The target is PTS lactose/cellobiose transporter subunit IIA from Bacillota.

Target sequence: MKGLENILMELVCYAGNAKSMALQAVMKAENKDMEAAKEKLQDAKGELHKAHTIQTDLMTKEIQGEPIEKSILLIHAQDHFMAANTVIELAERFLRLYENFKR

Starting nanobody (VHH), numbered sequentially like the target: QLQLQESGPGLVKPSETLSLTCTVSGGSVSKRGDFLGWIRQPPGKGLEWIGDIDHTRSTHYNPSLENRVTISVDTSKNQFSLKLSSVTAADTAVYYCARVSFDLYSTEPEEVRGQGTLVTVSS

Folding the sequences together gives this model.
Amino acid sequence: MKGLENILMELVCYAGNAKSMALQAVMKAENKDMEAAKEKLQDAKGELHKAHTIQTDLMTKEIQGEPIEKSILLIHAQDHFMAANTVIELAERFLRLYENFKR
Amino acid sequence: QLQLQESGPGLVKPSETLSLTCTVSGGSVSKRGDFLGWIRQPPGKGLEWIGDIDHTRSTHYNPSLENRVTISVDTSKNQFSLKLSSVTAADTAVYYCARVSFDLYSTEPEEVRGQGTLVTVSS
Repeated sequence: MKGLENILMELVCYAGNAKSMALQAVMKAENKDMEAAKEKLQDAKGELHKAHTIQTDLMTKEIQGEPIEKSILLIHAQDHFMAANTVIELAERFLRLYENFKR
Repeated sequence: QLQLQESGPGLVKPSETLSLTCTVSGGSVSKRGDFLGWIRQPPGKGLEWIGDIDHTRSTHYNPSLENRVTISVDTSKNQFSLKLSSVTAADTAVYYCARVSFDLYSTEPEEVRGQGTLVTVSS
């Protein structure tokens, strides 16, 4: 249990960074900078990867019988992860739309 | 075609440092969007992520292990490495190196993994 709060705060931070980068990617596309938009979206996926590895590690430990304290912070971290994932998926769609309409 | 090959001692004494190297062929250790990492599978248990390193040399370690783990890259040899200090019998596992790559429009990352190497911690 020691360090779980820090682990969850790291997850929240990585997810928040991922979401911010995905939104920045869309903004770069709005400003017609598609190369920068694509790079920023790739960076957002990399940040989400960092959050995902923490989430997977926690799930693996719980499956193996290690108790994970259920808390508001845990729920909050999962909310941030799912929000970031959703924003990235939508950002992919927005970048694709901007690319197709500029043809 | 990207290939990863683990190398290093198969036997390590307790309290010493486990050291493994992954040689990358058919690709670069310095590509944007790639994460180079290590995972392990202790006997009878599931896979455990150890950590990874990106093209900027930023590292991301499993919080349970982070005070004992160092991952580094040697671009001149196209290799990356794992050092795990102060090992015990609990660190006995099959160790895999891996590359995770994010494609722009894919919802799933692409993973390439080495064949794995057994490291036993024993006197």

All structures here are computed, and every binding outcome is inferred from them rather than measured.

The first variant changes L to R at position 104, in the binder's CDR3, and is expected to be a weaker binder than the starting design. L104 lies against target K38 and L41, and its backbone hydrogen-bonds to target K45. With arginine, the complex cannot be modelled with confidence. A positive charge probably sits poorly beside these lysines.

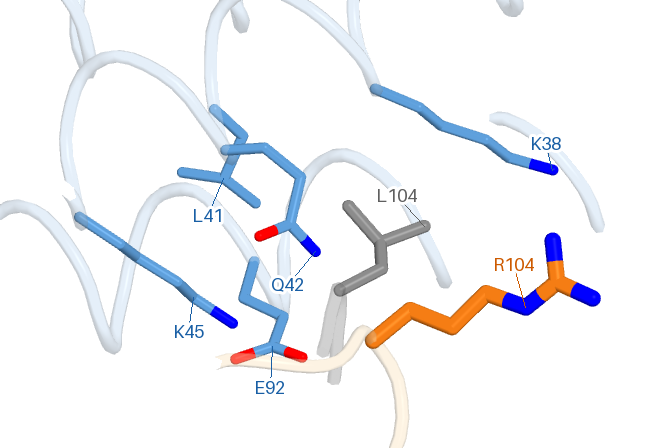
L to R at position 104 near target K38, L41 and K45, with the old side chain gray, the new one orange and target residues blue. Each close-up shows one of several predicted models, with close polar atoms joined by dashes; the text follows the consensus of the predictions, so the two can differ.

Changing F to Y at position 102, also in CDR3, is expected to give a stronger binder. The ring stays against target K45 and H49, and the backbone keeps its hydrogen bond to target Q42. Tyrosine adds a hydrogen bond to H49, which plausibly outweighs losing the ring's contact with target G46 and that of binder F35 with target K50. This variant becomes the best design so far.

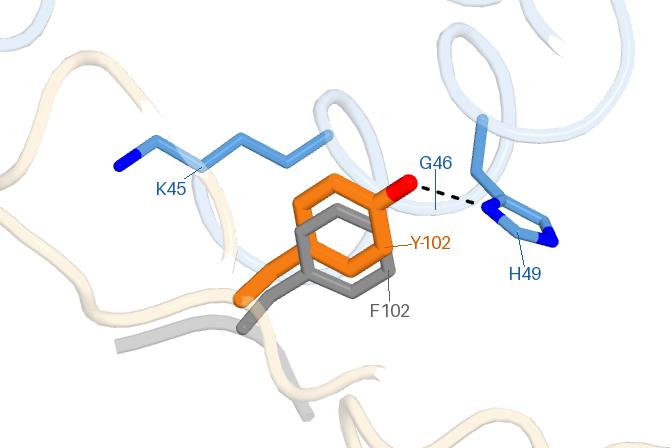
F to Y at position 102, beside target K45, G46 and H49.

With F to S at position 35, in CDR1, the nanobody is expected to be a much weaker binder than the best design so far. F35 covers target G46 and H49. Serine touches H49 and hydrogen-bonds to it but no longer reaches G46. Glycine leaves a helix surface exposed, and a broad ring likely fills that space far better.

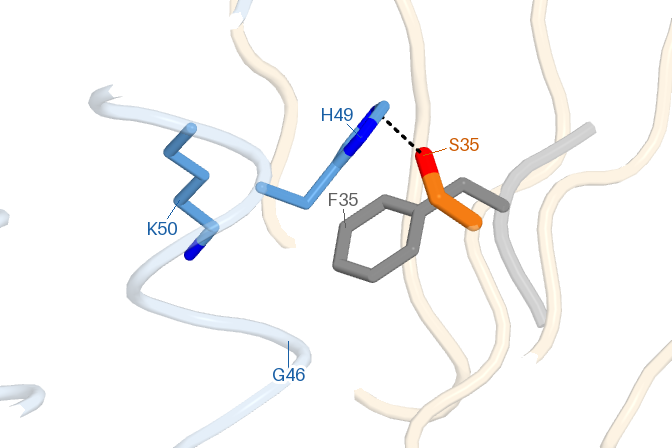
F to S at position 35, with target G46, H49 and K50.

Substituting S to E at position 58, in CDR2, leaves expected binding about the same. Serine only grazes target K50, whereas glutamate forms a salt bridge with it, and binder Y105 gains contact with target L95. The charge pair may only just repay the cost of displacing water. The best design so far keeps S58.

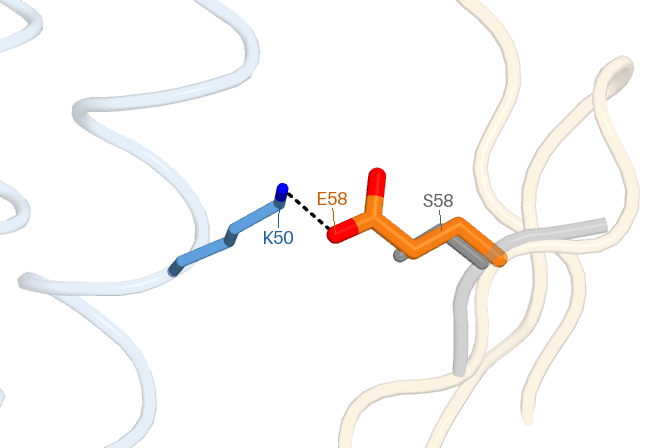
S to E at position 58, next to target K50.

The variant with T to H at position 107, in CDR3, is expected to be a stronger binder. Threonine hardly reaches target E92. Histidine rests against target N85, E89 and E92 and hydrogen-bonds to N85 and E92, while binder Y105 picks up target L95. The larger polar ring appears to bridge a gap to this acidic patch. H107 joins Y102 in the best design so far.

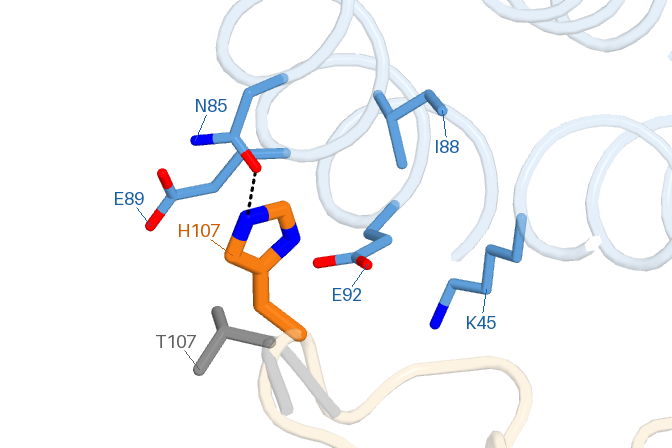
T to H at position 107, facing target N85, E89 and E92.

A much weaker binder is expected from Y to D at position 105, in CDR3. Y105 stretches across target E92, L95, R96 and E99 and hydrogen-bonds to E99. Aspartate keeps only a glancing contact with R96, and binder H60 and H107 lose some packing too. The likely cost comes from removing a broad ring and putting a negative charge near the target's glutamates.

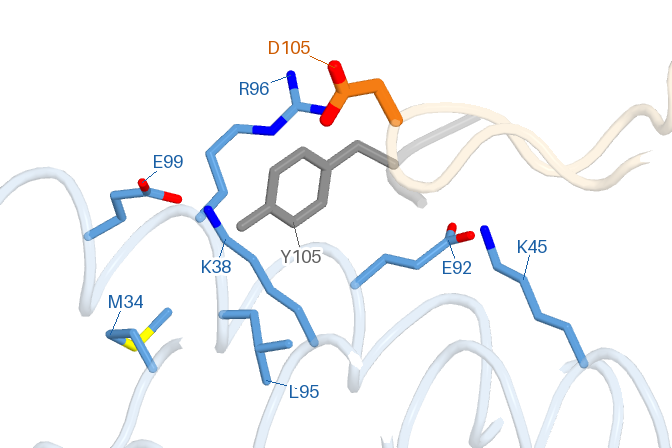
Y to D at position 105, among target E92, L95, R96 and E99.

The next variant combines R to H at position 32, in CDR1, with H to T at position 60, in CDR2, and is expected to be a far weaker binder. The salt bridge from R32 to target D43 becomes a hydrogen bond. H60 touches target Y14, K50 and I54 and hydrogen-bonds to T53 and the K50 backbone, whereas threonine merely brushes K50. Either loss could matter, and their effects cannot be separated.

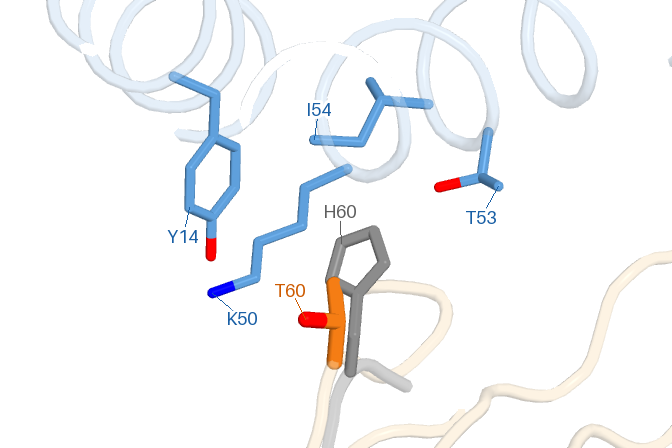
H to T at position 60, with target Y14, K50, T53 and I54.

Changing H to N at position 107 is expected to make a weaker binder. Asparagine gives up the hydrogen bonds to target N85 and E92 and scarcely meets E92 at all, while binder Y105 loses target L95. Although polar, it seems too short to do histidine's job in this loop, so H107 stays.

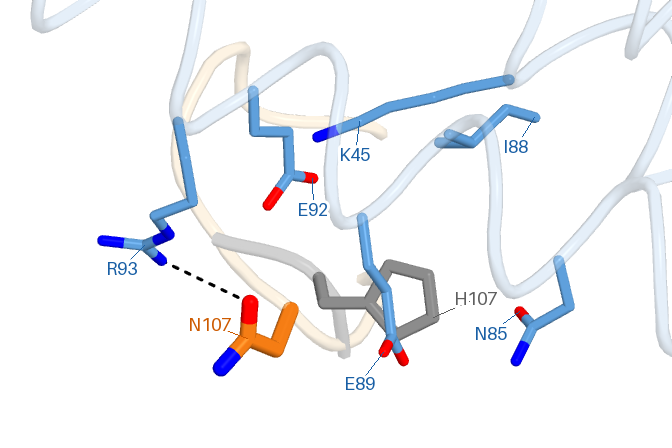
H to N at position 107, near target N85, E89 and E92.

Together, R to Y at position 32 and D to E at position 52, in CDR2, are expected to produce a much weaker binder. Tyrosine replaces the salt bridge to target D43 with a hydrogen bond. E52 still hydrogen-bonds to target H49 but no longer packs against it. The nanobody also shifts on the target, and its H60 loses the hydrogen bonds to target K50 and T53. The lost charge, the longer acid or both may be responsible.

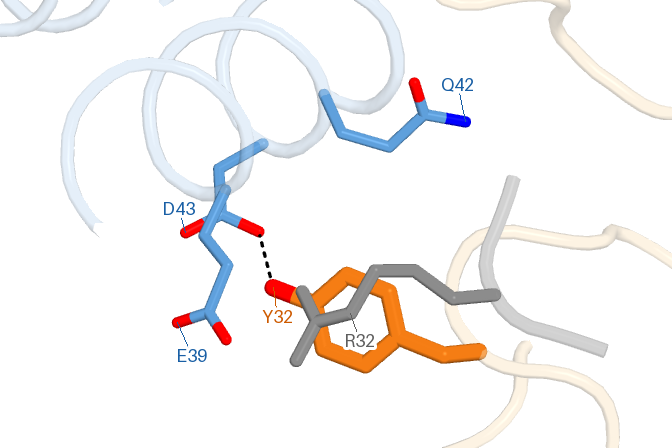
R to Y at position 32, beside target E39, Q42 and D43.

With Y to T at position 102, the expectation is a weaker binder. Threonine hydrogen-bonds to target Q42 and still touches target K45, but the ring's packing and hydrogen bond with target H49 disappear. The backbones of binder D103 and L104 also let go of target K45, suggesting that the aromatic residue helps hold the neighbouring stretch of CDR3 in place.

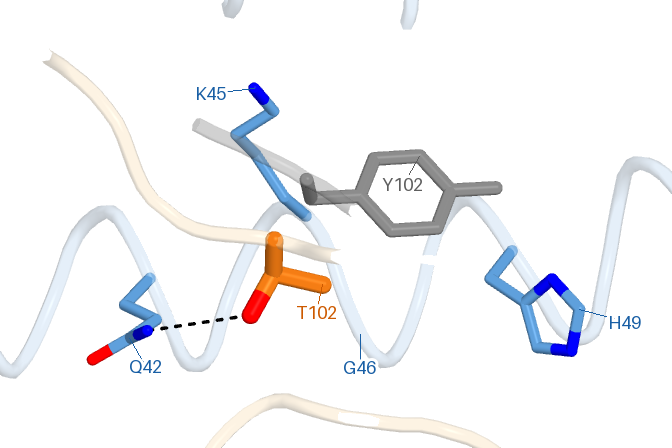
Y to T at position 102, with target Q42, K45, G46 and H49.

Pairing V to T at position 100 with L to V at position 104, both in CDR3, is expected to yield a stronger binder. T100 lies against target H49 as valine did. V104 retains the contact with target K38 and the backbone bond to K45 but loses L41. Binder Y105 gains target K38, while binder D52 and H107 shed some packing. These contacts do not clearly explain the gain, and neither substitution can be credited alone. Both are carried into the best design so far.

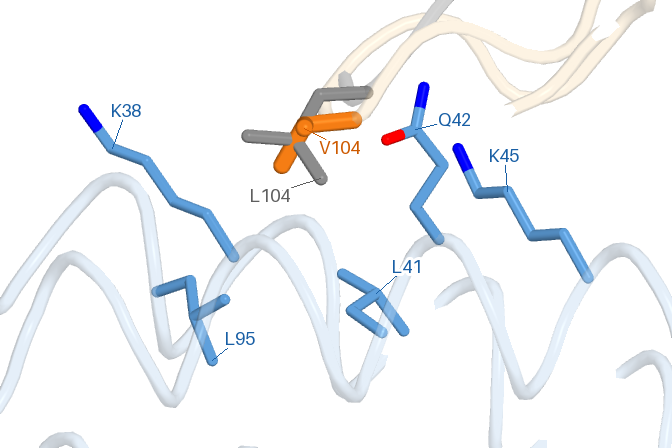
L to V at position 104, near target K38, L41 and K45.

The variant carrying V to Q at position 104 is expected to be a much weaker binder. Glutamine keeps valine's contacts with target K38 and K45 and also reaches L41, while binder H107 loses packing against target E92. So small a change in contacts hardly accounts for the drop. One possibility is that the amide is partly buried without a partner, where a nonpolar group fits better.

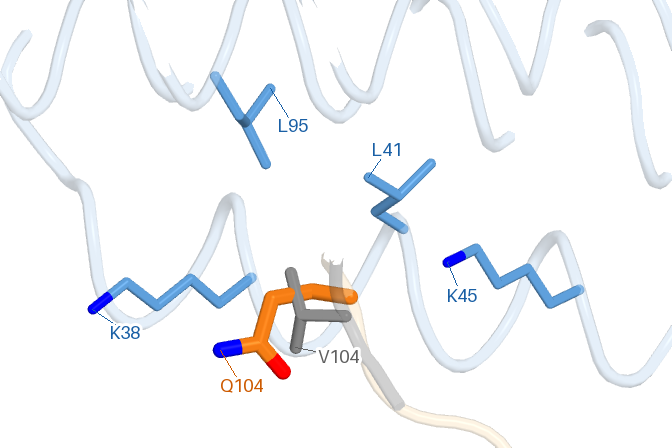
V to Q at position 104, with target K38, L41, K45 and L95.

Substituting R to F at position 32 is expected to give a far weaker binder. Arginine runs along target E39 and Q42 and forms a salt bridge with D43. The phenylalanine variant has no reliable predicted placement, so its contacts cannot be read. An uncharged, nonpolar ring is presumably a poor match for this acidic stretch of helix.

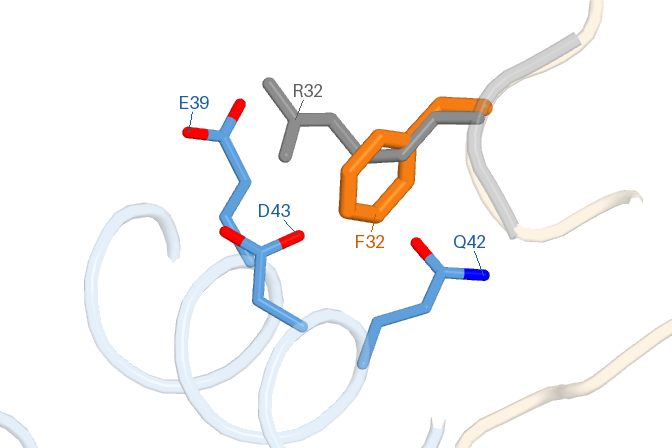
R to F at position 32, overlaid on the earlier design's pose beside target E39, Q42 and D43.

A variant with D to E at position 103, in CDR3, and H to T at position 107 is expected to be a comparable binder to the best design so far. Residue 103 bonds to target K45 through its backbone, which either acid can do. T107 loses the hydrogen bonds to target N85 and E92, while binder Y105 gains contact with E92. Neither substitution is kept.

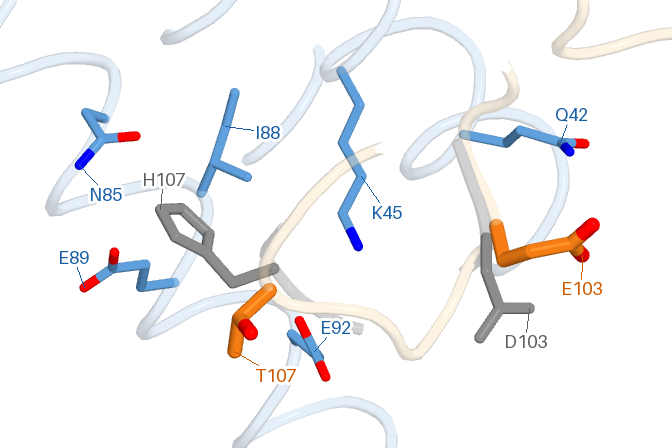
D to E at position 103 and H to T at position 107, with target K45, N85, E89 and E92.

On its own, H to T at position 107 also leaves expected binding essentially unchanged. Histidine's contacts with target N85, E89 and E92 shrink to a faint touch on E92, so E103 is probably not masking a loss in the previous variant. The earlier advantage of histidine seems to fade once T100 and V104 are present, for reasons the contacts do not reveal. The best design so far retains H107.

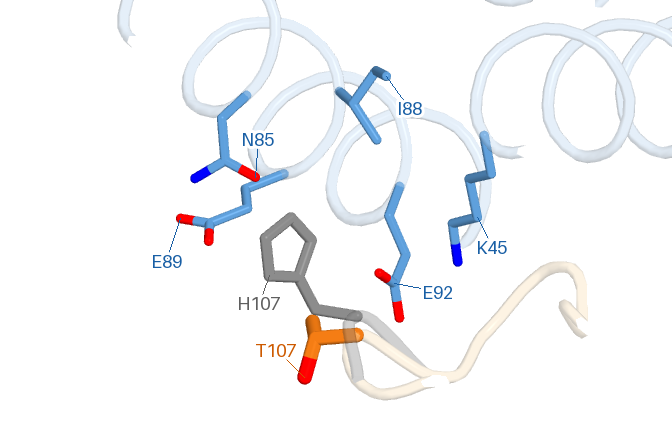
H to T at position 107, facing target N85, E89 and E92.

Combining G to N at position 33, in CDR1, with V to K at position 104 is expected to make a much weaker binder. Beforehand, G33 just skims target Q42 and V104 rests on target K38; afterwards, no trustworthy complex emerges. Lysine near target K38 and K45 may be repelled, in line with the arginine variant, but replacing glycine could also disturb CDR1.

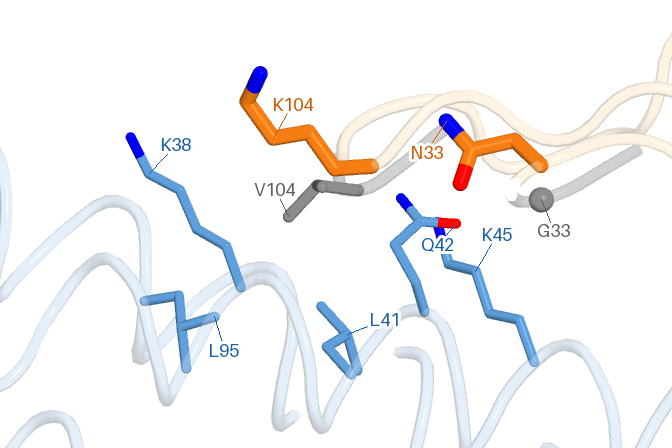
G to N at position 33 and V to K at position 104, near target K38, Q42 and K45.

When F to S at position 35 is made in the present best design so far, a much weaker binder is again expected. The ring's cover over target G46 and H49 is removed, and this time the nanobody's placement is uncertain. A large drop in both backgrounds supports the idea that this site needs the ring's bulk.

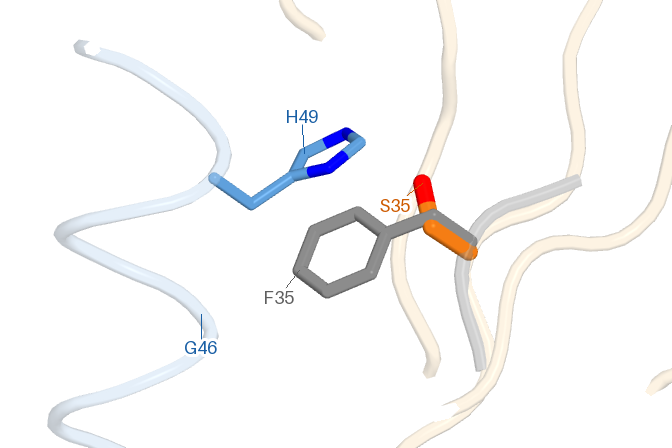
F to S at position 35, overlaid on the earlier design's pose with target G46 and H49.

Changing D to Q at position 52 is expected to result in a far weaker binder. Glutamine still hydrogen-bonds to target H49, and binder R32 gains a salt bridge with target E39, but binder H60 loses its hydrogen bonds to target K50 and T53. The same bonds vanish in the variant containing E52, which suggests that a longer side chain here unsettles H60.

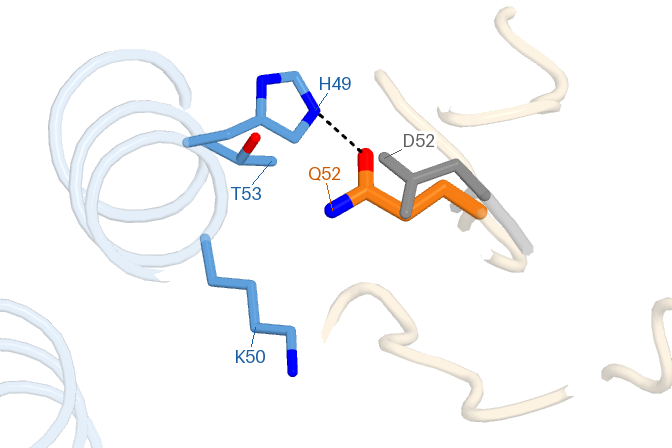
D to Q at position 52, beside target H49, K50 and T53.

With T to N at position 100, the nanobody is expected to be a much weaker binder. Threonine sits against target H49, whereas the asparagine variant cannot be placed with any confidence. Valine and threonine both branch close to the backbone, so that compact shape may matter more here than polarity.

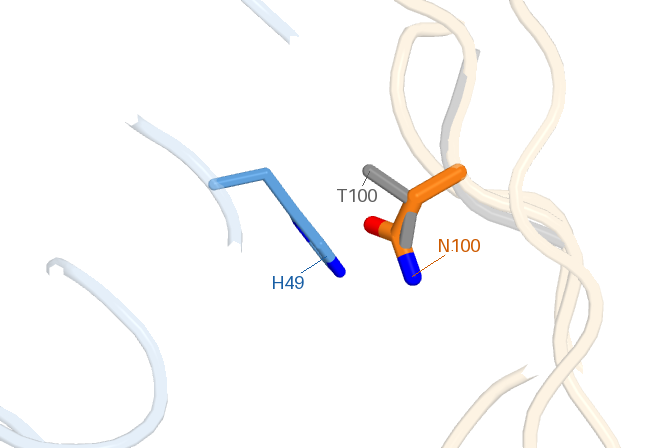
T to N at position 100, overlaid on the earlier design's pose next to target H49.

The best design overall carries V to T at position 100, F to Y at position 102, L to V at position 104 and T to H at position 107. Its interface is predicted with confidence, and it is expected to be a much stronger binder than the starting design.

Final sequence: QLQLQESGPGLVKPSETLSLTCTVSGGSVSKRGDFLGWIRQPPGKGLEWIGDIDHTRSTHYNPSLENRVTISVDTSKNQFSLKLSSVTAADTAVYYCARTSYDVYSHEPEEVRGQGTLVTVSS

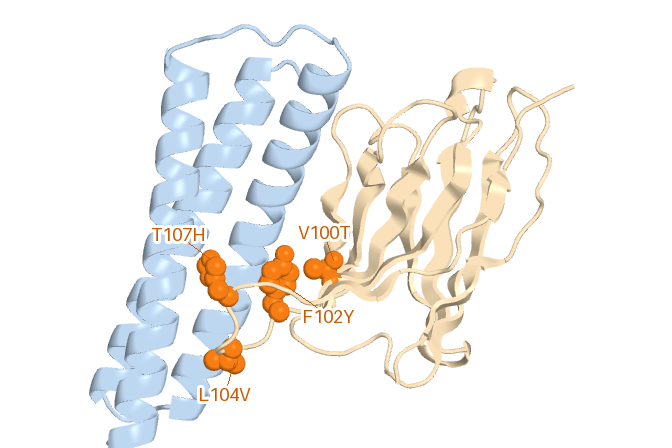
The whole final complex, with the target pale blue, the binder pale orange and side chains that differ from the start as orange spheres.

The predictions favor a binder that closely surrounds target H49: an aromatic ring at position 35, a short acid at 52, a compact branched residue at 100, and tyrosine at 102 for both packing and hydrogen bonding. Further along CDR3, they favor a nonpolar residue such as valine at 104 against target K38, and tyrosine at 105 across target L95, R96 and E99, with the loop's backbone bonded to target K45. Binder R32, paired with target D43, and binder H60, bonded to target K50 and T53, look worth keeping, although H60 is never varied alone. Histidine at 107 helps in one background and is dispensable in another, and glutamate at 58 or 103 brings no evident gain.

The predictions disfavor replacing the rings at 35, 102 or 105 with small polar residues, putting long polar or positive side chains at 104, removing the charge at 32, lengthening residue 52 and placing asparagine at 100. In these models, an added hydrogen bond or salt bridge does not by itself ensure a stronger binder, and the fit of the surrounding residues appears to count at least as much.